# Changes to a minibinder against a CheW-like domain-containing protein

The starting design is an 84-residue minibinder that lays two helices across the loops and strands of its target, a CheW-like domain-containing protein from unclassified Gemmatimonadota. All structures and binding effects here are computed, and none has been measured.

Target: MSASELAARQARERADGRFSGRAEPRLEPRIMSRGYLLVRVDGKAYGLPLARVLEVGDLAEVLEVPRALPAMRGLTPVRGRLVPVVHLGALMSDRTPPPERGRTAVLVEIGAGEGARRVAFEVEDADDVVREAALPVPRGESLPWASGVARRRGALVPILDLDALGDRIG

Starting design: MKTSFKKKQDPKDKKFLKSIKKFPKIFQKEYKDGLNSKKEFEKFLQALIKILKKELKFFDGDGKKDAKKLIKDLKDILKFFKKR

Computed backbone of the complex, before any changes:
């Protein structure tokens, strides 16, 4: 495939409006097409890979289910389906959700193909989108849920591995 | 003076019954607003019944009676919608 044929293909993809959000990440350099949603949980900042984020909104009514999984607050209706609400901090720390509910839910998809499932992560805040490449986790850092880090205003922000976290929802 | 507390009706179980009673109306509104289909509304009611039945063994006294009545009410709504 010639360079001009590749350029024409990329122009068609842009003209189709698929770039109103972000470009297909595996076919181009990933720095500009990958990003993360900045969330705040337990007063700390974390990044959620944008490729896994389906929707961000106010945390709505939650059906509290007794004897739910440890970090699960309950179920919330999302377009006619009941989706688990999982407090993200409680999941990372293997505890139950705090009594005070977060205001925001981030709907994510965990897994791939037939095993994909939807989870609503309860967070305090989720309004920034950052379009930067993640860096490797620094040597000597113990960040068991991080697939990388980002530098933001002089601090390191863990970029979370949602599949690793998803394995704890079970 | 000691009252016997019904552990099965402790705050979690009361919260559950209070919370679950709100959800048929929420989904009915979503159905009326076109946010889900009739079939999705029926699936939701079936899911609520399944959850209630699963938790029923942990209730006693008035809580158990309330849960059983709710199951019956949900089944009656489901019958009405399935007649189509």
């Amino acid at each position: 495939m010639s360079a001009s044929e590749l350029a024409a293909r990329q122009a068609r993809e842009r003209a189709d409006g698929r770039f109103s959000g972000r470009a297909e990440p595996r076919l181009e350099p990933r720095i500009m097409s990958r990003g993360y949603l900045l969330v705040r949980v337990d007063g700390k900042a974390y990044g959620l890979p944008l490729a896994r984020v389906l929707e961000v909104g106010d945390l709505a009514e939650v059906l509290e289910v007794p004897r739910a999984l440890p970090a699960m607050r309950g179920l919330t209706p999302v377009r006619g389906r009941l989706v688990p609400v999982v407090h993200l901090g409680a999941l990372m720390s293997d505890r139950t959700p705090p009594p005070e509910r977060g205001r925001t839910a981030v709907l994510v998809e965990i897994g791939a193909g037939e095993g994909a499932r939807r989870v609503a992560f309860e967070v305090e805040d989720a309004d920034d989108v950052v379009r930067e490449a993640a860096l490797p986790v620094p040597r000597g850092e113990s960040l068991p849920w991080a697939s990388g880090v980002a530098r933001r205003r002089g601090a390191l922000v863990p970029i979370l591995d949602l599949d690793a976290l998803g394995d704890r929802i079970g | 003076m000691k009252t016997s507390f019904k552990k099965k009706q402790d705050p979690k179980d009361k919260k559950f019954l209070k919370s679950i009673k709100k959800f048929p109306k929420i989904f009915q509104k979503e159905y009326k607003d076109g946010l889900n289909s009739k079939k999705e509304f029926e699936k939701f009611l079936q899911a609520l019944i399944k959850i209630l039945k699963k938790e029923l063994k942990f209730f006693d006294g008035d809580g158990k009676k309330d849960a059983k009545k709710l199951i019956k009410d949900l089944k009656d709504i489901l019958k009405f919608f399935k007649k189509r």

On binder helix 1, Phe16, Ile20, Phe23 and Phe27 cover a patch including target Leu63, Pro66 and Pro77, while Asp13 and Lys22 form salt bridges to target Arg67 and Glu61. On helix 2, Phe44 and Ala47 meet target Leu82, Ile51 meets target Leu75, and Glu55 and Phe58 sit against target Arg67. Each mutant is built on, and compared with, the best design so far, the incumbent.

1. Asn36Glu changes a binder loop residue with no lasting target contact. Once it is made, the binder is predicted to grip more loosely than the incumbent. The mutant cannot be placed reliably, and the contacts offer no explanation.

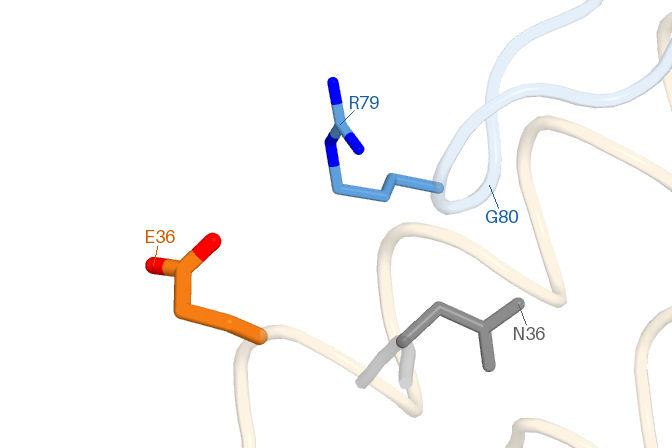
Asn36Glu on the earlier pose, with the old side chain gray, the new one orange, and target Arg79 and Gly80 blue. Throughout, dashed lines are the polar contacts of just the one model drawn; the discussion ignores those that don't recur across predictions.

2. Glu40Gln neutralizes a helix 2 residue that grazes target Arg79 and Gly80. The mutant is likely on par with the incumbent and is not kept. Glutamine lies more fully against both residues, perhaps offsetting a lost attraction to the arginine.

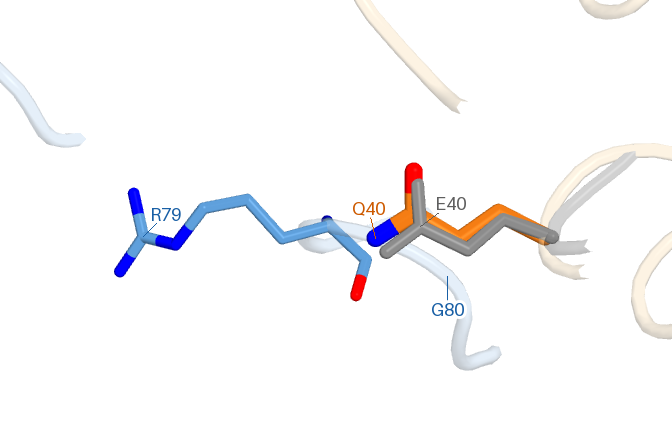
Glu40Gln beside target Arg79 and Gly80, with the old binder laid onto the new pose.

3. Phe23Asn replaces the helix 1 ring lying over target Glu61, Val62 and Leu63. The predicted call is sharply reduced binding. No dependable pose emerges; a small polar amide probably cannot cover this stretch as the ring does.

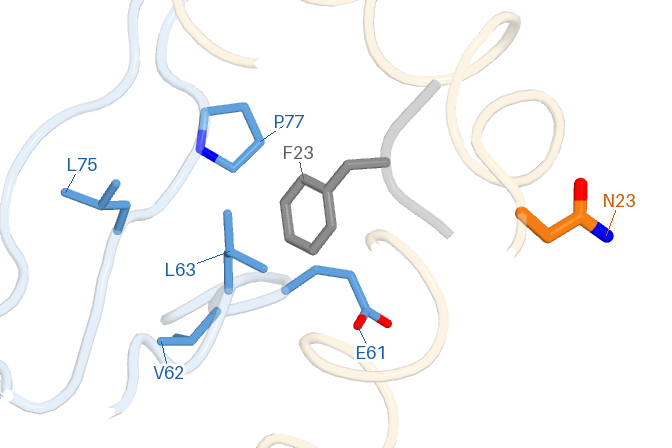
Phe23Asn on the earlier pose, with target Glu61, Val62 and Leu63.

4. Lys43Gly removes a helix 2 side chain that makes no consistent target contact. We'd expect much stronger binding, and this mutant becomes the incumbent. Gly43 brushes target Gly80, and binder Phe44 gains target Val78 and Arg79. Losing a long, positive side chain may let the helix approach this arginine-bearing loop.

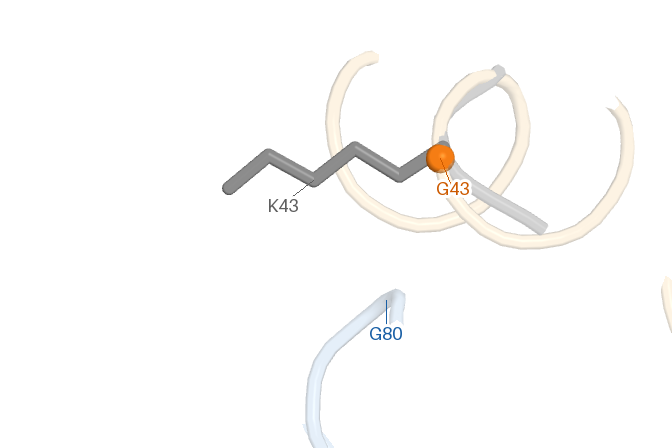
Lys43Gly beside target Gly80, with the old binder laid onto the new pose.

5. Ile20Ala/Glu55Leu/Phe58Trp spans both helices. Ile20 touches target Leu63, Glu55 touches target Pro66 and pairs with Arg67, and Phe58 leans on that arginine. With these changes, the modelled grip loosens. Trp58 keeps its contact, but Ala20 hardly reaches target Leu63, and Leu55 retains target Pro66 without the salt bridge. Either loss could contribute.

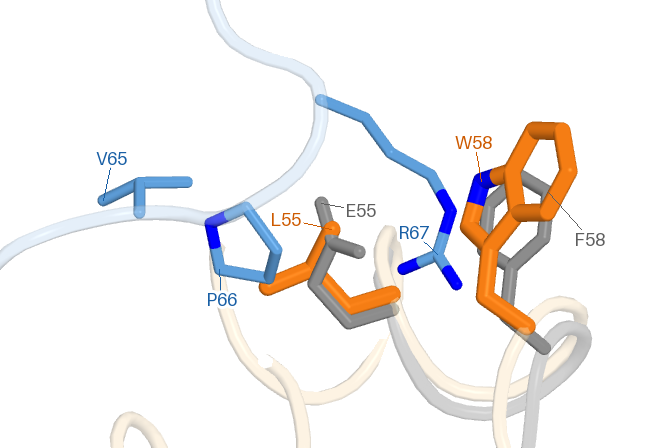
Glu55Leu and Phe58Trp with target Val65, Pro66 and Arg67.

6. Ala47Gly removes a helix 2 methyl group resting on target Leu82. The result is predicted to be a better binder and is carried forward. Gly47 only skims that leucine, but binder Leu48 now reaches it, and binder Ile51 gains target Val65. The helix seems to settle closer.

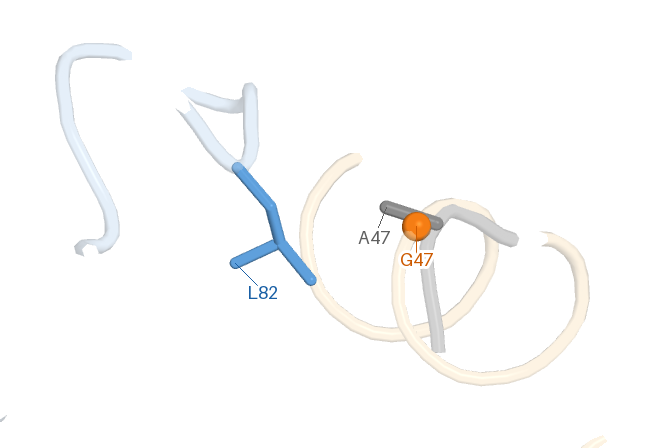
Ala47Gly beside target Leu82.

7. Phe44Ile replaces the helix 2 ring now contacting target Pro77, Val78, Gly80 and Arg81. The prediction is a large drop in binding. Isoleucine keeps only target Pro77 and Gly80, while binder Lys12 and Ile51 lose target Pro66 and Val65, respectively. A shorter side chain, branched next to the backbone, may fit poorly here.

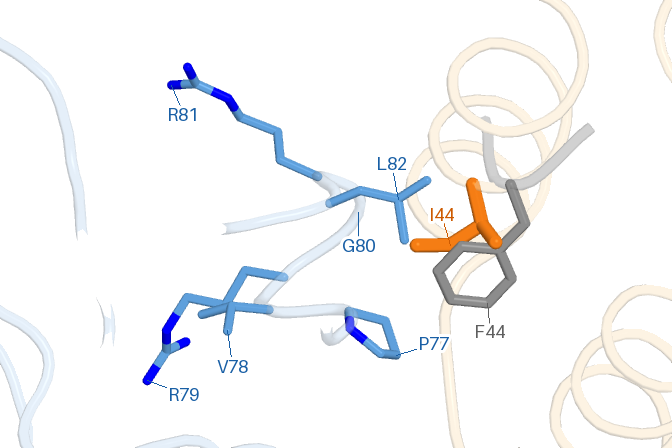
Phe44Ile with target Pro77 through Leu82.

8. Glu40Asp/Phe44Arg/Leu48Ile alters helix 2, where Glu40 meets target Arg79 and Gly80, Phe44 covers the stretch around them, and Leu48 meets target Leu82. We'd expect weaker binding than the incumbent's. Asp40 and Arg44 hydrogen-bond to the target backbone at Gly80 and Arg79, Ile48 keeps its contact, and binder Phe23 gains target Val62. However, the contacts lost with Phe44Ile disappear again, which may outweigh those gains.

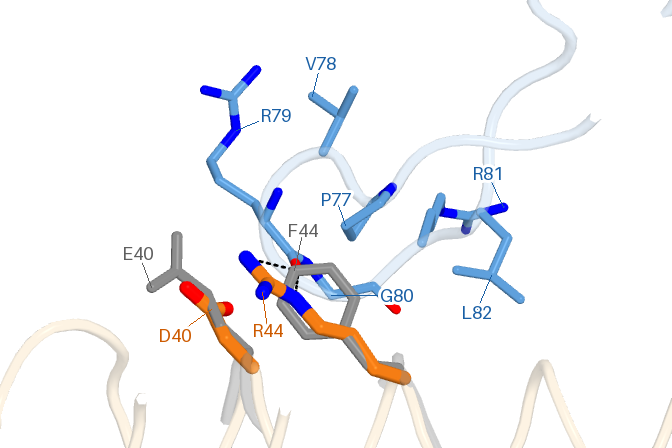
Phe44Arg and Glu40Asp with target Pro77 through Leu82.

9. Lys15Phe/Gly43Asn/Glu55Asp changes the helix 1 lysine paired with target Glu64, the glycine beside target Gly80, and the glutamate paired with target Arg67. Once these are made, the predicted grip is far looser. The pose is uncertain. Crowding at binder position 43 or broken salt bridges are plausible causes, but cannot be separated.

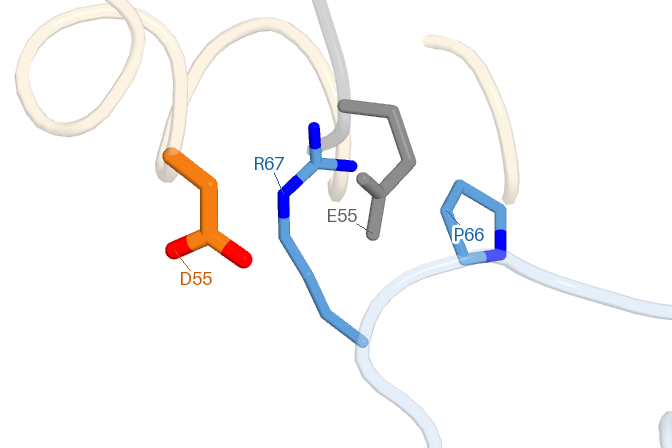
Glu55Asp on the earlier pose, with target Pro66 and Arg67.

10. Asp13Glu/Ser19Gly/Lys22Arg alters helix 1, where Asp13 pairs with target Arg67, Ser19 grazes target Leu63, and Lys22 currently has no stable partner. Predicted binding is about level with the incumbent, which stays. Glu13 keeps the bridge and adds target Pro66, and Arg22 pairs with target Glu61. Binder Lys15 and Phe23 gain contacts while Ile20 loses target Leu63, so the effects may cancel.

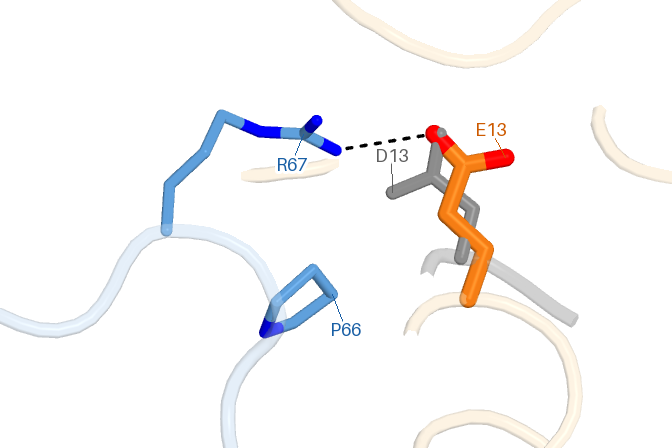
Asp13Glu with target Pro66 and Arg67.

11. Phe44Leu/Glu55Gln/Leu56Ala changes the helix 2 ring over target Pro77, Val78, Gly80 and Arg81, the glutamate at target Pro66 and Arg67, and a leucine outside the interface. The predicted call is enhanced binding, making this the incumbent. Leu44 trades target Val78 for Leu82 and forms a backbone-to-backbone hydrogen bond with target Gly80. Gln55 adds target Val65 and hydrogen-bonds to target Arg67 and the Pro66 backbone, while Ala56 stays unengaged. Either new fit could explain the gain.

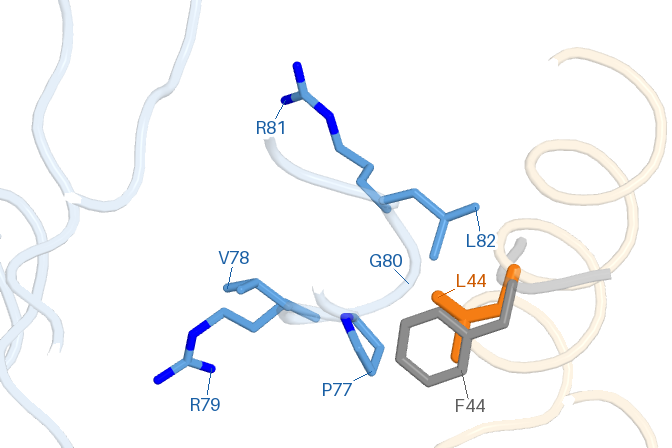
Phe44Leu with target Pro77 through Leu82.

12. Leu44Glu puts a charge where the binder meets target Pro77, Gly80, Arg81 and Leu82. For this mutant, we'd expect weaker binding. The backbone hydrogen bond survives, but contact with target Arg81 and Leu82 goes, suggesting that nonpolar fit matters more here than matching the nearby arginines' charge.

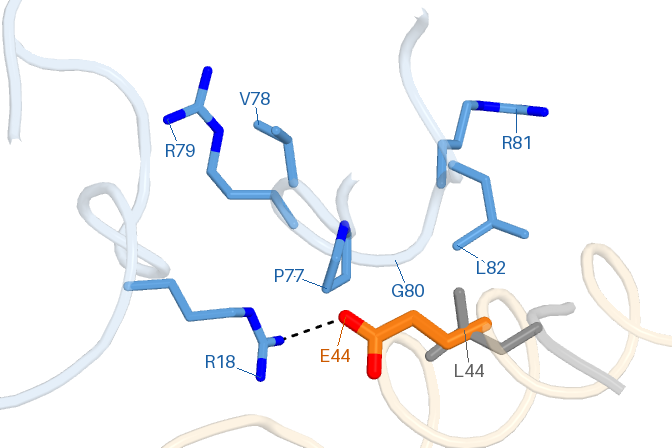
Leu44Glu with target Arg18 and Pro77 through Leu82.

13. Phe16Leu/Glu40His/Leu48Val changes the helix 1 ring over target Leu63, Val65 and Pro66, along with helix 2 contacts to target Arg79, Gly80 and Leu82. With these in place, the computed grip is much looser. No trustworthy pose results. Shrinking hydrophobic side chains on both helices may leave gaps, though the histidine could also contribute.

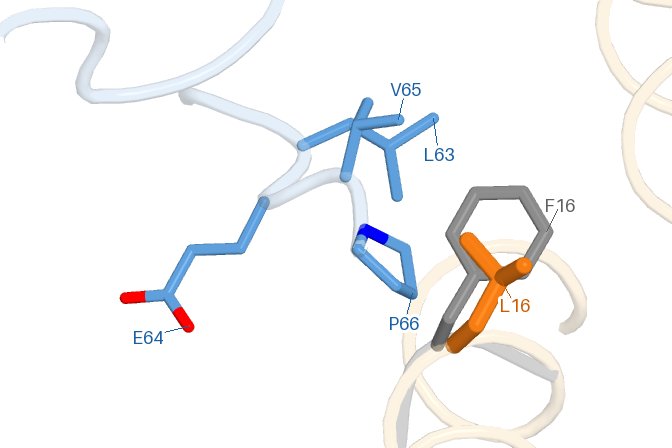
Phe16Leu on the earlier pose, with target Leu63 through Pro66.

14. Asp13Leu replaces the helix 1 carboxylate paired with target Arg67. This is predicted to be a far poorer binder. Leu13 touches target Pro66, but the salt bridge is gone, as is binder Gln55's hydrogen bond to the arginine. The acid probably holds that arginine in position.

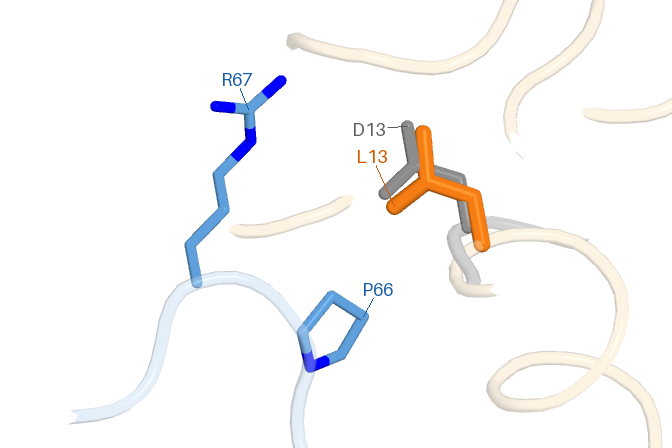
Asp13Leu with target Pro66 and Arg67.

15. Leu44Ile moves the branch point of the binder side chain touching target Pro77, Gly80, Arg81 and Leu82. We'd expect much weaker binding than the incumbent's. Isoleucine keeps the backbone hydrogen bond but loses target Arg81 and Leu82. Since the two residues are isomers, shape is the likely cause.

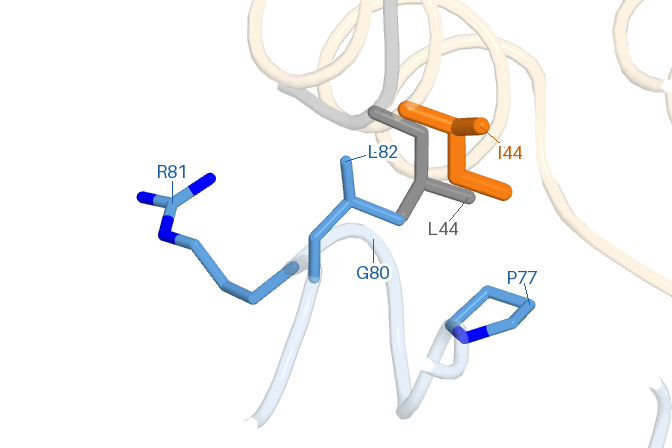
Leu44Ile with target Pro77, Gly80, Arg81 and Leu82.

The best design overall is mutant 11, carrying Lys43Gly/Phe44Leu/Ala47Gly/Glu55Gln/Leu56Ala. It is predicted to bind far better than the start, with a confidently modelled interface.

Final design: MKTSFKKKQDPKDKKFLKSIKKFPKIFQKEYKDGLNSKKEFEGLLQGLIKILKKQAKFFDGDGKKDAKKLIKDLKDILKFFKKR

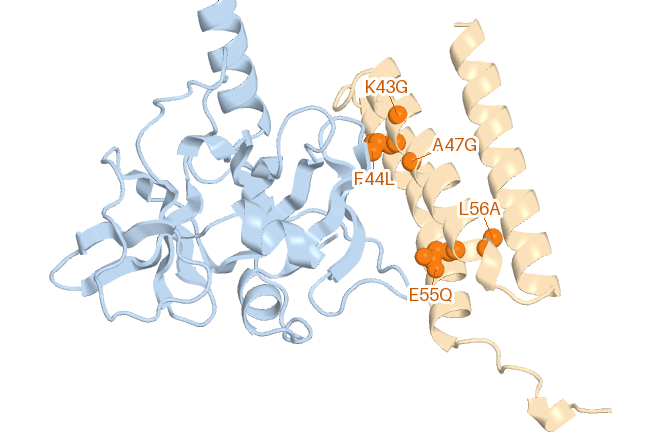
The final complex, with the target pale blue, the binder pale orange, and side chains that differ from the start as orange spheres.

The predictions favor a hydrophobic binder face with polar edges. Binder Phe16, Ile20, Phe23 and Phe27 cover target Leu63, Val65, Pro66 and Pro77, while binder Leu48 and Ile51 reach target Leu82 and Leu75. Of these, only Phe23 is tested alone. Glycines at binder positions 43 and 47 appear to let their neighbors close in, and leucine at 44 does better than isoleucine or glutamate.

Around target Arg67, the predictions favor an acid at binder position 13 and, less certainly, a long hydrogen-bonding side chain such as glutamine at 55. On the binder, they argue against a small polar residue at 23, glutamate at 36, bulk at 43, isoleucine or charge at 44, and trading the salt bridge at 13 for a hydrophobic contact.